A tyrosine sits on a helix of the target, a bacterial KTSC domain-containing protein, and the starting nanobody lays its CDR3 loop against it. Every structure and outcome here comes from computation, not experiment, so any statement about binding is a prediction.

Target: MNNYGVEMIPVRSSNVQEIGYDEENQELYVRFIKNNSLYRYNGVPIAEFYGLQNASSVGGYLNENIKKGPYAYQQLE

Starting nanobody: QVKLEESGGGSVQAGGSLRLSCAASGHISSIGVKGWFRQVPGKEREGVARIISENDRTWYADSVRDRFTISQDNAKNTVYLQMNSLKLEDTAIYYCTLLGVDLSLGPEPYRVWGQGTQVTVSS

Predicted complex (target, then binder):
């Protein structure tokens, strides 16, 4: 659980420590390894979360599909 | 198995317009994201436009914003890219892509790419 009540799942990545998804609110949570920062992305279809979980490069997927997508975001920590 | 087929590419003069279509065949989930990428040979591919299947929210690369419009017709399993005010730098191979998940089958997503269609802009 993060501080927002979302279960976080560890991932194998040089850039991302863990990811989480709030299905009710369609919010993606990403904890980065550098600085232990937590970001929340809004309006994310669950397909993107599953895509991120199954990606051969989690950081690559994030950059190509989430950061370059119709998702507003906020740094929470 | 889902397959994507692009059409509508070709040659056009700068300032002109083209409309790309991408028809999907097979079982298409209502949950997902459709999009267009482009690639100039020898360079990295770049995302051009994306649309969320379930709510029509869109995203555009800065280089095409206000000139290109992505849309979809979910009844026809088709996504479109209307390209206006075309510039020489828009010359590329354009690829359609679809990311989907069928929750009745489980959480495994699928991503499909089309074969690409050439767009060439000349002065």
């Amino acid at each position: 659980m993060n501080n927002y009540g979302v279960e976080m799942i560890p991932v194998r990545s040089s850039n991302v420590q863990e990811i989480g998804y709030d299905e009710e609110n369609q919010e993606l949570y990403v904890r980065f390894i550098k600085n232990n920062s937590l970001y929340r992305y809004n309006g994310v279809p669950i397909a993107e979360f599953y895509g991120l979980q199954n990606a051969s490069s989690v950081g690559g997927y994030l950059n190509e599909n989430i950061k370059k997508g119709p998702y507003a975001y906020q740094q929470l920590e | 198995q889902v397959k994507l087929e692009e059409s509508g590419g070709g040659s056009v003069q700068a300032g002109g317009s083209l409309r790309l279509s991408c028809a999907a065949s097979g079982h298409i989930s209502s949950i997902g994201v459709k999009g267009w990428f482009r690639q100039v040979p020898g360079k990295e591919r770049e995302g051009v436009a994306r649309i969320i299947s379930e709510n029509d929210r869109t995203w555009y690369a800065d280089s095409v914003r206000d000139r290109f419009t992505i849309s979809q017709d979910n009844a026809k399993n088709t996504v479109y890219l209307q390209m206006n005010s075309l510039k020489l730098e828009d010359t590329a191979i354009y690829y359609c892509t679809l990311l989907g998940v069928d929750l009745s089958l489980g959480p495994e997503p699928y991503r499909v790419w089309g074969q690409g269609t050439q767009v060439t802009v000349s002065s």

Numbering runs sequentially along each chain, without an antibody scheme. The binder's Val101, Pro107 and Pro109 surround that tyrosine, Tyr50, while its Leu99 rests on the target's Ala47 and Glu48. CDR2 covers the target's Pro45 and the stretch from Asn65 to Tyr71. This design is the current lead until a mutant outranks it.

V101L scores about level with the current lead and is not kept. Leucine in this CDR3 position touches the target's Ala47 and Tyr50 just as valine does, so the extra carbon finds no new partner.

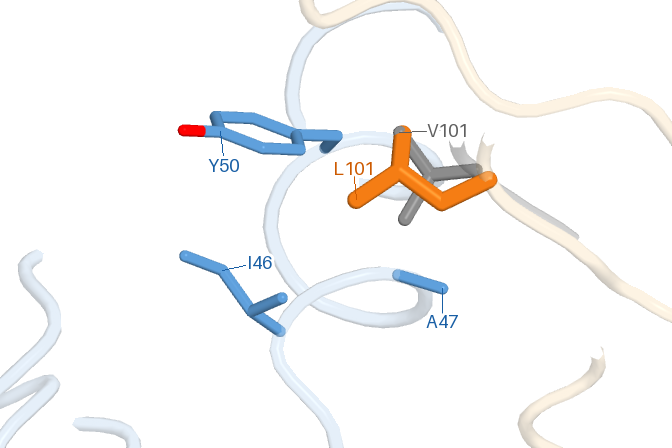
V101L beside the target's Ile46, Ala47 and Tyr50, with the old side chain gray, the new one orange and target residues blue. Each close-up shows one of several predicted models, with close polar atoms joined by dashes; the discussion ignores those that don't recur across predictions.

I31Y+L99A ranks far worse, and no reliable complex is predicted. The binder's Ile31, in CDR1, only grazes the target's Ile46 and Ala47, whereas Leu99 sits firmly on Ala47 and Glu48. Alanine may leave a gap there, or tyrosine may crowd the edge; the pair cannot tell us which.

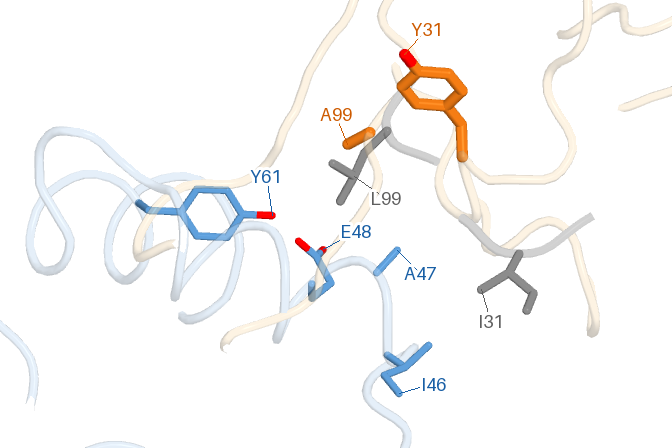
I31Y+L99A laid onto the earlier pose, with the target's Ile46, Ala47, Glu48 and Tyr61.

R50F also scores far below the current lead, with no dependable pose. The binder's Arg50, in CDR2, hydrogen-bonds to the target's Asn65 side chain and to the backbone of Asn65 and Lys68. Phenylalanine cannot donate such bonds, which probably explains the loss.

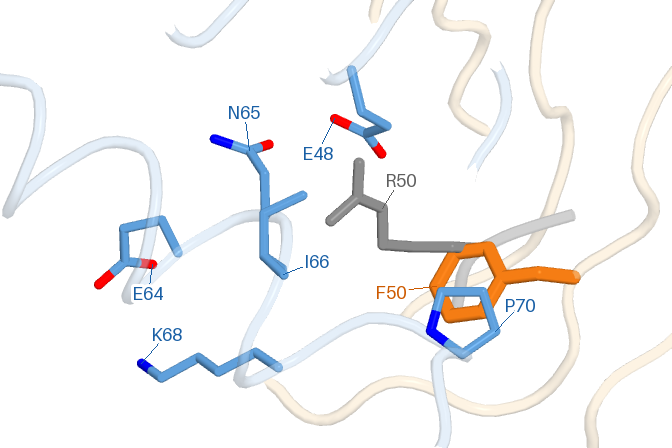
R50F laid among the target's Glu48, Glu64, Asn65, Ile66, Lys68 and Pro70.

I52V ranks better and becomes the current lead. In CDR2, isoleucine lies against the target's Pro45, Pro70 and Tyr71; valine keeps only Pro45, and the binder's Arg50 stops packing against Asn65. Fewer contacts do not explain a gain, though a smaller side chain may let the loop settle more comfortably.

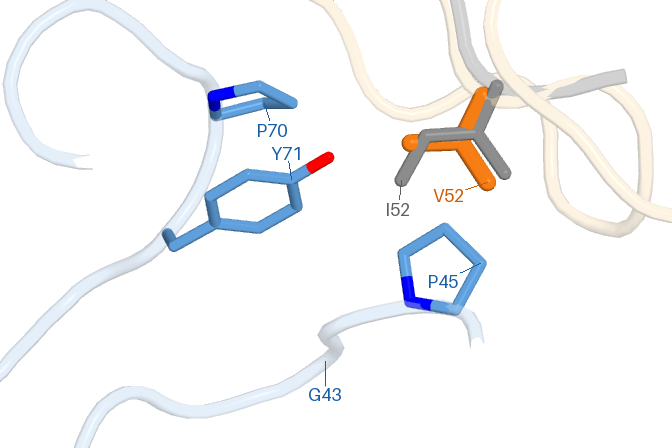
I52V with the target's Gly43, Pro45, Pro70 and Tyr71.

G32P+V101L+P107T scores above that design, and all three mutations are carried forward. In CDR1, Gly32 hardly reaches the target's Pro45 and Ala47, but proline rests on both and should also stiffen the loop. The binder's Leu101 and Thr107 keep their predecessors' partners. Elsewhere its Arg50 gains a hydrogen bond to the target's Asn65, Val52 meets Tyr71, and Glu108 meets Asn54. Proline is a plausible contributor, since V101L alone was neutral earlier, but its effect is not isolated.

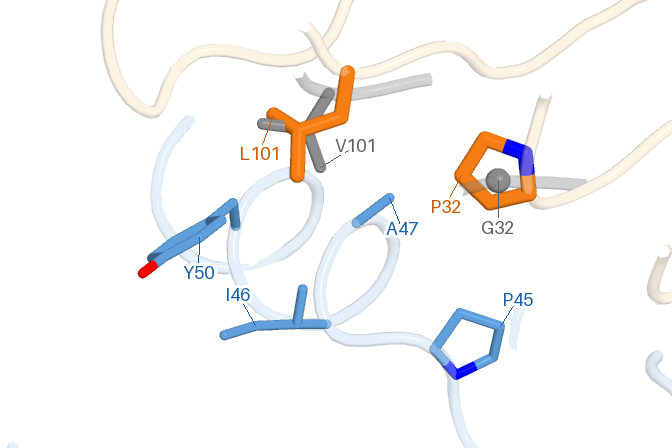
V101L and G32P near the target's Pro45, Ile46, Ala47 and Tyr50.

With P32L+P109H, the design ranks far worse. Leu32 keeps the target's Pro45 but loses Ala47, while His109 in CDR3 adds Ala47 and Asn54 to proline's contacts with Tyr50 and Gly51. The binder's Arg50 gains a salt bridge to Glu48 but loses hydrogen bonds to the target backbone at Glu64 and Lys68, and its Val33 leaves Glu48. The bulkier residues may be shifting the whole binder, at a cost the new contacts do not repay.

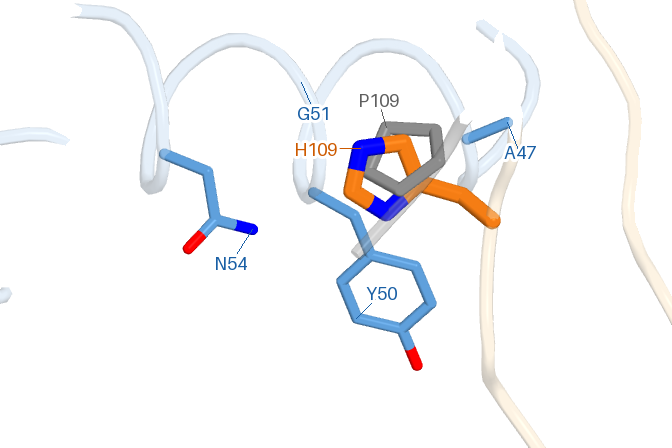
P109H against the target's Ala47, Tyr50, Gly51 and Asn54.

L99I scores far below the current lead. Leucine presses on the target's Ala47 and Glu48, while isoleucine merely brushes them, along with Tyr61 and Asn65. A salt bridge gained between the binder's Arg45 and the target's Glu64 does not compensate. The two side chains are isomers, so shape is the likely issue: isoleucine branches closer to the backbone.

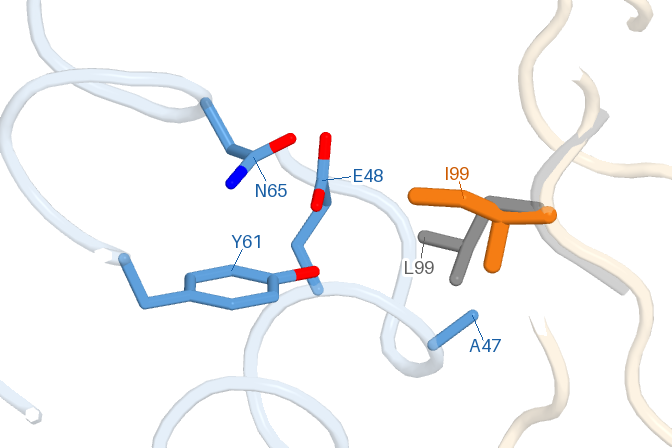
L99I with the target's Ala47, Glu48, Tyr61 and Asn65.

L101N ranks far worse too. Asparagine still contacts the target's Ala47 and Tyr50, although the binder's Glu108 loses Asn54. Valine and leucine both serve here, which suggests that a polar amide is poorly suited to lying against a methyl group and an aromatic ring.

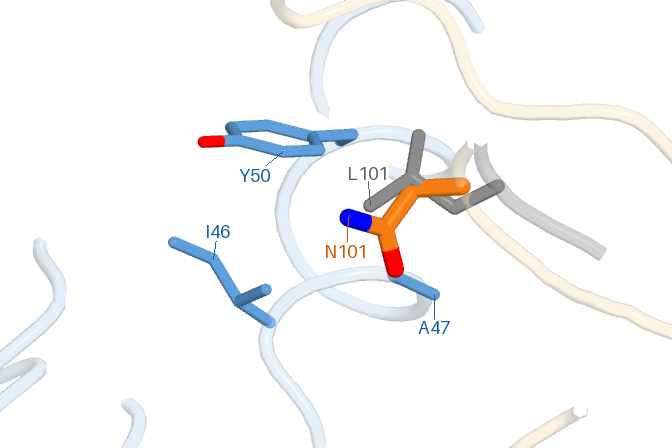
L101N beside the target's Ile46, Ala47 and Tyr50.

L99M+L101P+L103R scores far below the current lead and yields no trustworthy pose. It replaces the CDR3 leucines that cover the target's Ala47, Glu48 and Tyr50, plus Leu103, which only skims Tyr50. Lost packing or a backbone bent by proline could be responsible, but no single mutation can be blamed.

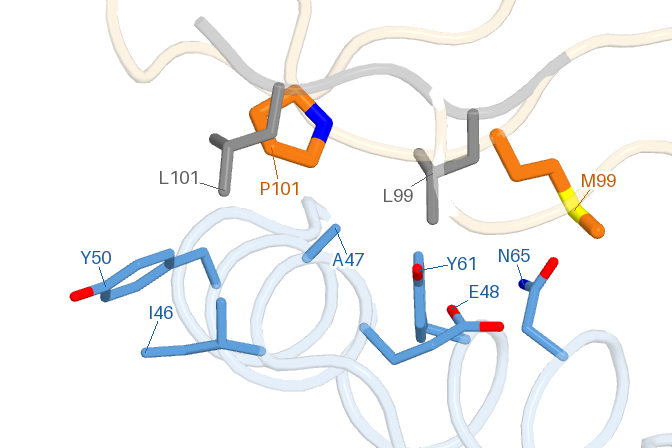
L101P and L99M laid onto the earlier pose, with the target's Ile46, Ala47, Glu48, Tyr50, Tyr61 and Asn65.

P32G+T107R+E108K ranks worse. Glycine gives up proline's close fit on the target's Pro45 and Ala47, Arg107 trades Tyr50 for a salt bridge with Glu23, and Lys108 loses Asn54. The binder's Glu54 picks up Pro45 as its Val52 leaves Tyr71. A peripheral charge pair, probably exposed to water, seems a poor exchange for the lost packing.

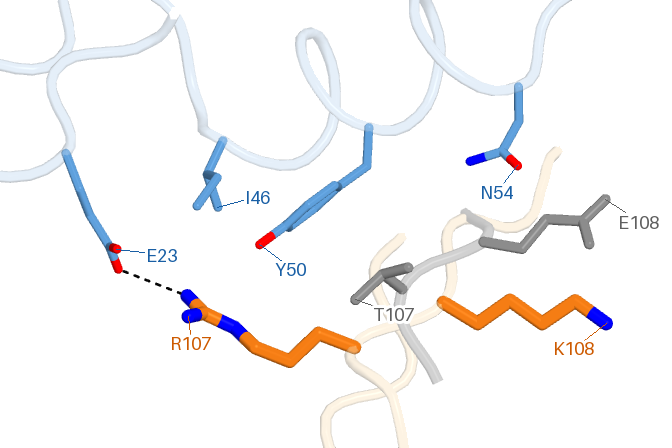
T107R and E108K with the target's Glu23, Ile46, Tyr50 and Asn54.

R111H scores below the current lead. Arginine reaches from CDR3 to hydrogen-bond with the target's Asn65; histidine only brushes Tyr61. It is probably too short to make the same bond.

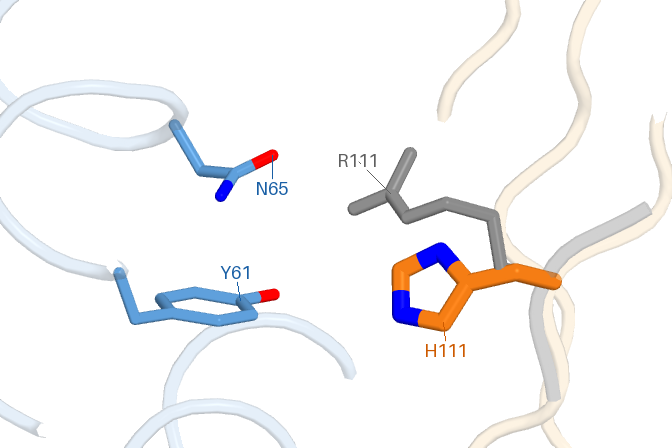
R111H near the target's Tyr61 and Asn65.

R57Y likewise ranks worse. In the starting design the binder's Arg57, in CDR2, hydrogen-bonds to the backbone of the target's Pro70, but in the current lead it scarcely touches that residue, and neither does tyrosine. The contacts leave this drop unexplained.

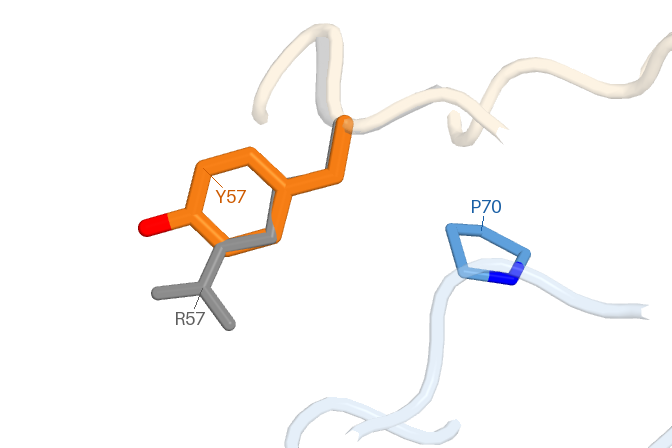
R57Y next to the target's Pro70.

For V52Y+L99Y+P109L the score falls far below the current lead, and the pose becomes uncertain. Each mutation enlarges a binder residue already in contact: Val52 with the target's Pro45, Pro70 and Tyr71, Leu99 with Ala47 and Glu48, and Pro109 with Tyr50 and Gly51. Crowding is a reasonable guess, though we cannot say where.

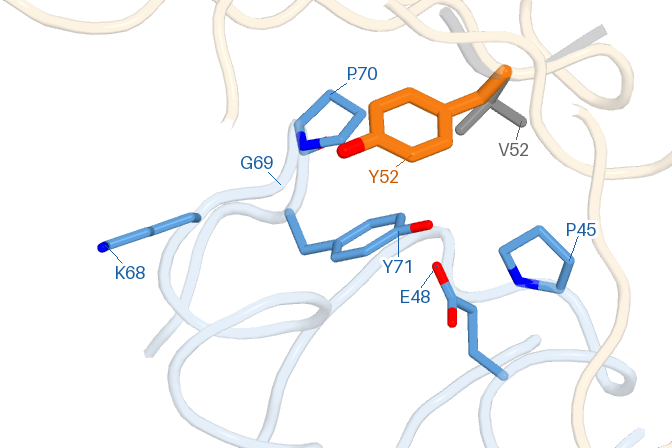
V52Y laid onto the earlier pose, with the target's Pro45, Glu48, Lys68, Gly69, Pro70 and Tyr71.

V33K+V52M+E54N ranks far worse, again without a convincing complex. The binder's Val33 lies on the target's Glu48, Val52 fits against the prolines and Tyr71, and Glu54 hydrogen-bonds to Gln26. Lysine might look like a partner for Glu48, but it and methionine may be too long for these spots, while asparagine may fall short of Gln26.

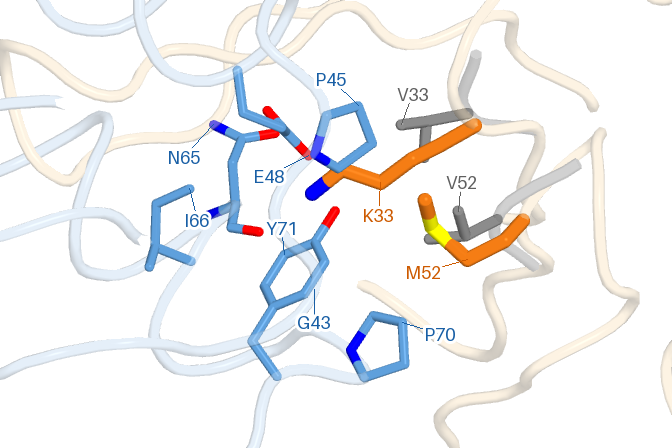
V52M and V33K laid onto the earlier pose, with the target's Gly43, Pro45, Glu48, Asn65, Ile66, Pro70 and Tyr71.

E108R+P109V scores above the current lead and takes its place. Val109 retains the target's Tyr50 and Gly51 and adds Ala47. Arg108 gives up Asn54 without finding a steady partner, and the binder's Arg50 loses its bond to the backbone of Lys68. Compact hydrophobic packing by valine is an attractive explanation, but the charge reversal may also matter.

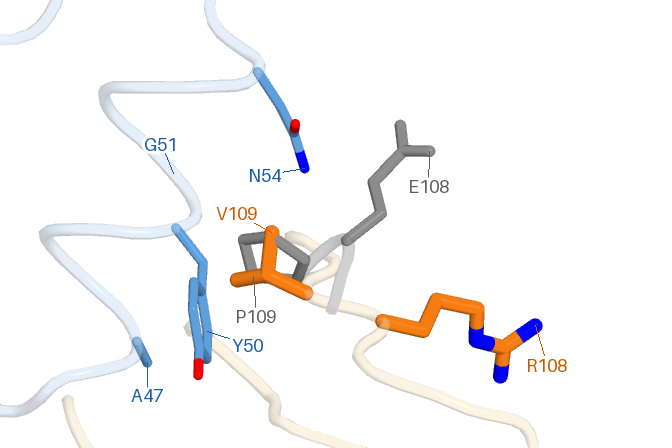
P109V and E108R with the target's Ala47, Tyr50, Gly51 and Asn54.

P32L+E54N ranks far worse than this new lead, with no settled pose. It replaces the binder's proline on the target's Pro45 and Ala47 and shortens the side chain bonded to Gln26. Both mutations appear in earlier poorly ranked mutants, but neither is tested alone.

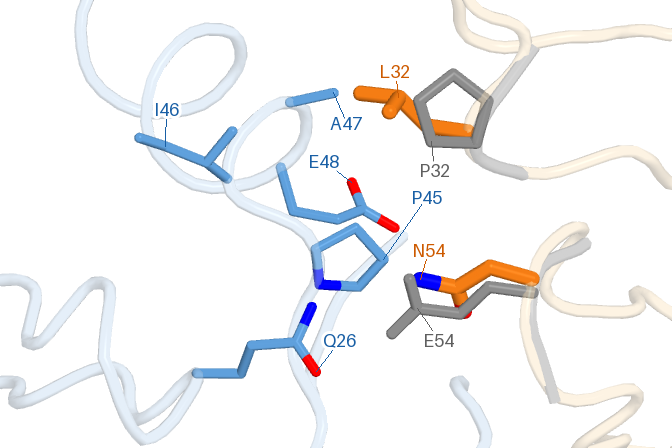
P32L+E54N laid onto the earlier pose, with the target's Gln26, Pro45, Ile46, Ala47 and Glu48.

L103I scores about the same as the current lead and is left out. Neither side chain makes steady contact with the target, so here the swap that was so costly at binder position 99 has little to disturb.

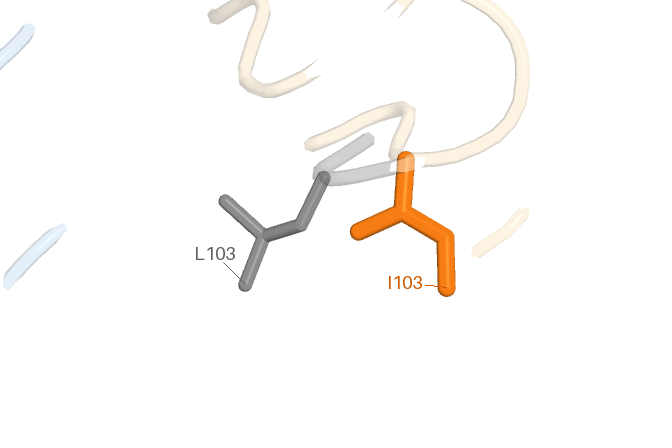
L103I, with no target residue close enough to be drawn.

The best design overall is therefore G32P+I52V+V101L+P107T+E108R+P109V. It ranks far better than the start, and its interface is predicted with confidence.

Final nanobody: QVKLEESGGGSVQAGGSLRLSCAASGHISSIPVKGWFRQVPGKEREGVARIVSENDRTWYADSVRDRFTISQDNAKNTVYLQMNSLKLEDTAIYYCTLLGLDLSLGTRVYRVWGQGTQVTVSS

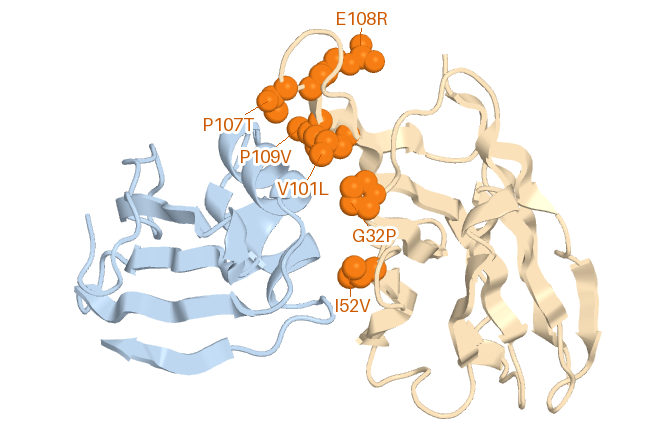
The final complex, with the target pale blue, the binder pale orange and side chains that differ from the start as orange spheres.

The predictions favor a binder that covers the target's Pro45, Ala47, Glu48, Tyr50 and Gly51 with compact, mostly nonpolar side chains. That means leucine at binder position 99, leucine or valine at 101, and valine at 52. Pro32, Val33, Thr107 and Val109 complete this surface, though none is tested alone.

Beside that patch, the predictions favor long hydrogen-bond donors: the binder's Arg50 and Arg111 both reach the target's Asn65, and Arg50 also forms a salt bridge with Glu48. The best design retains Arg57 and keeps Glu54 on the target's Gln26, Trp59 on Lys68, Gly69 and Pro70, and framework Phe37 and Arg45 on Glu64. The changes to avoid are isoleucine at binder position 99, a polar amide at 101, aromatic rings in place of the arginines at 50, 57 and 111, and, less certainly, extra bulk at 32, 52 or 109.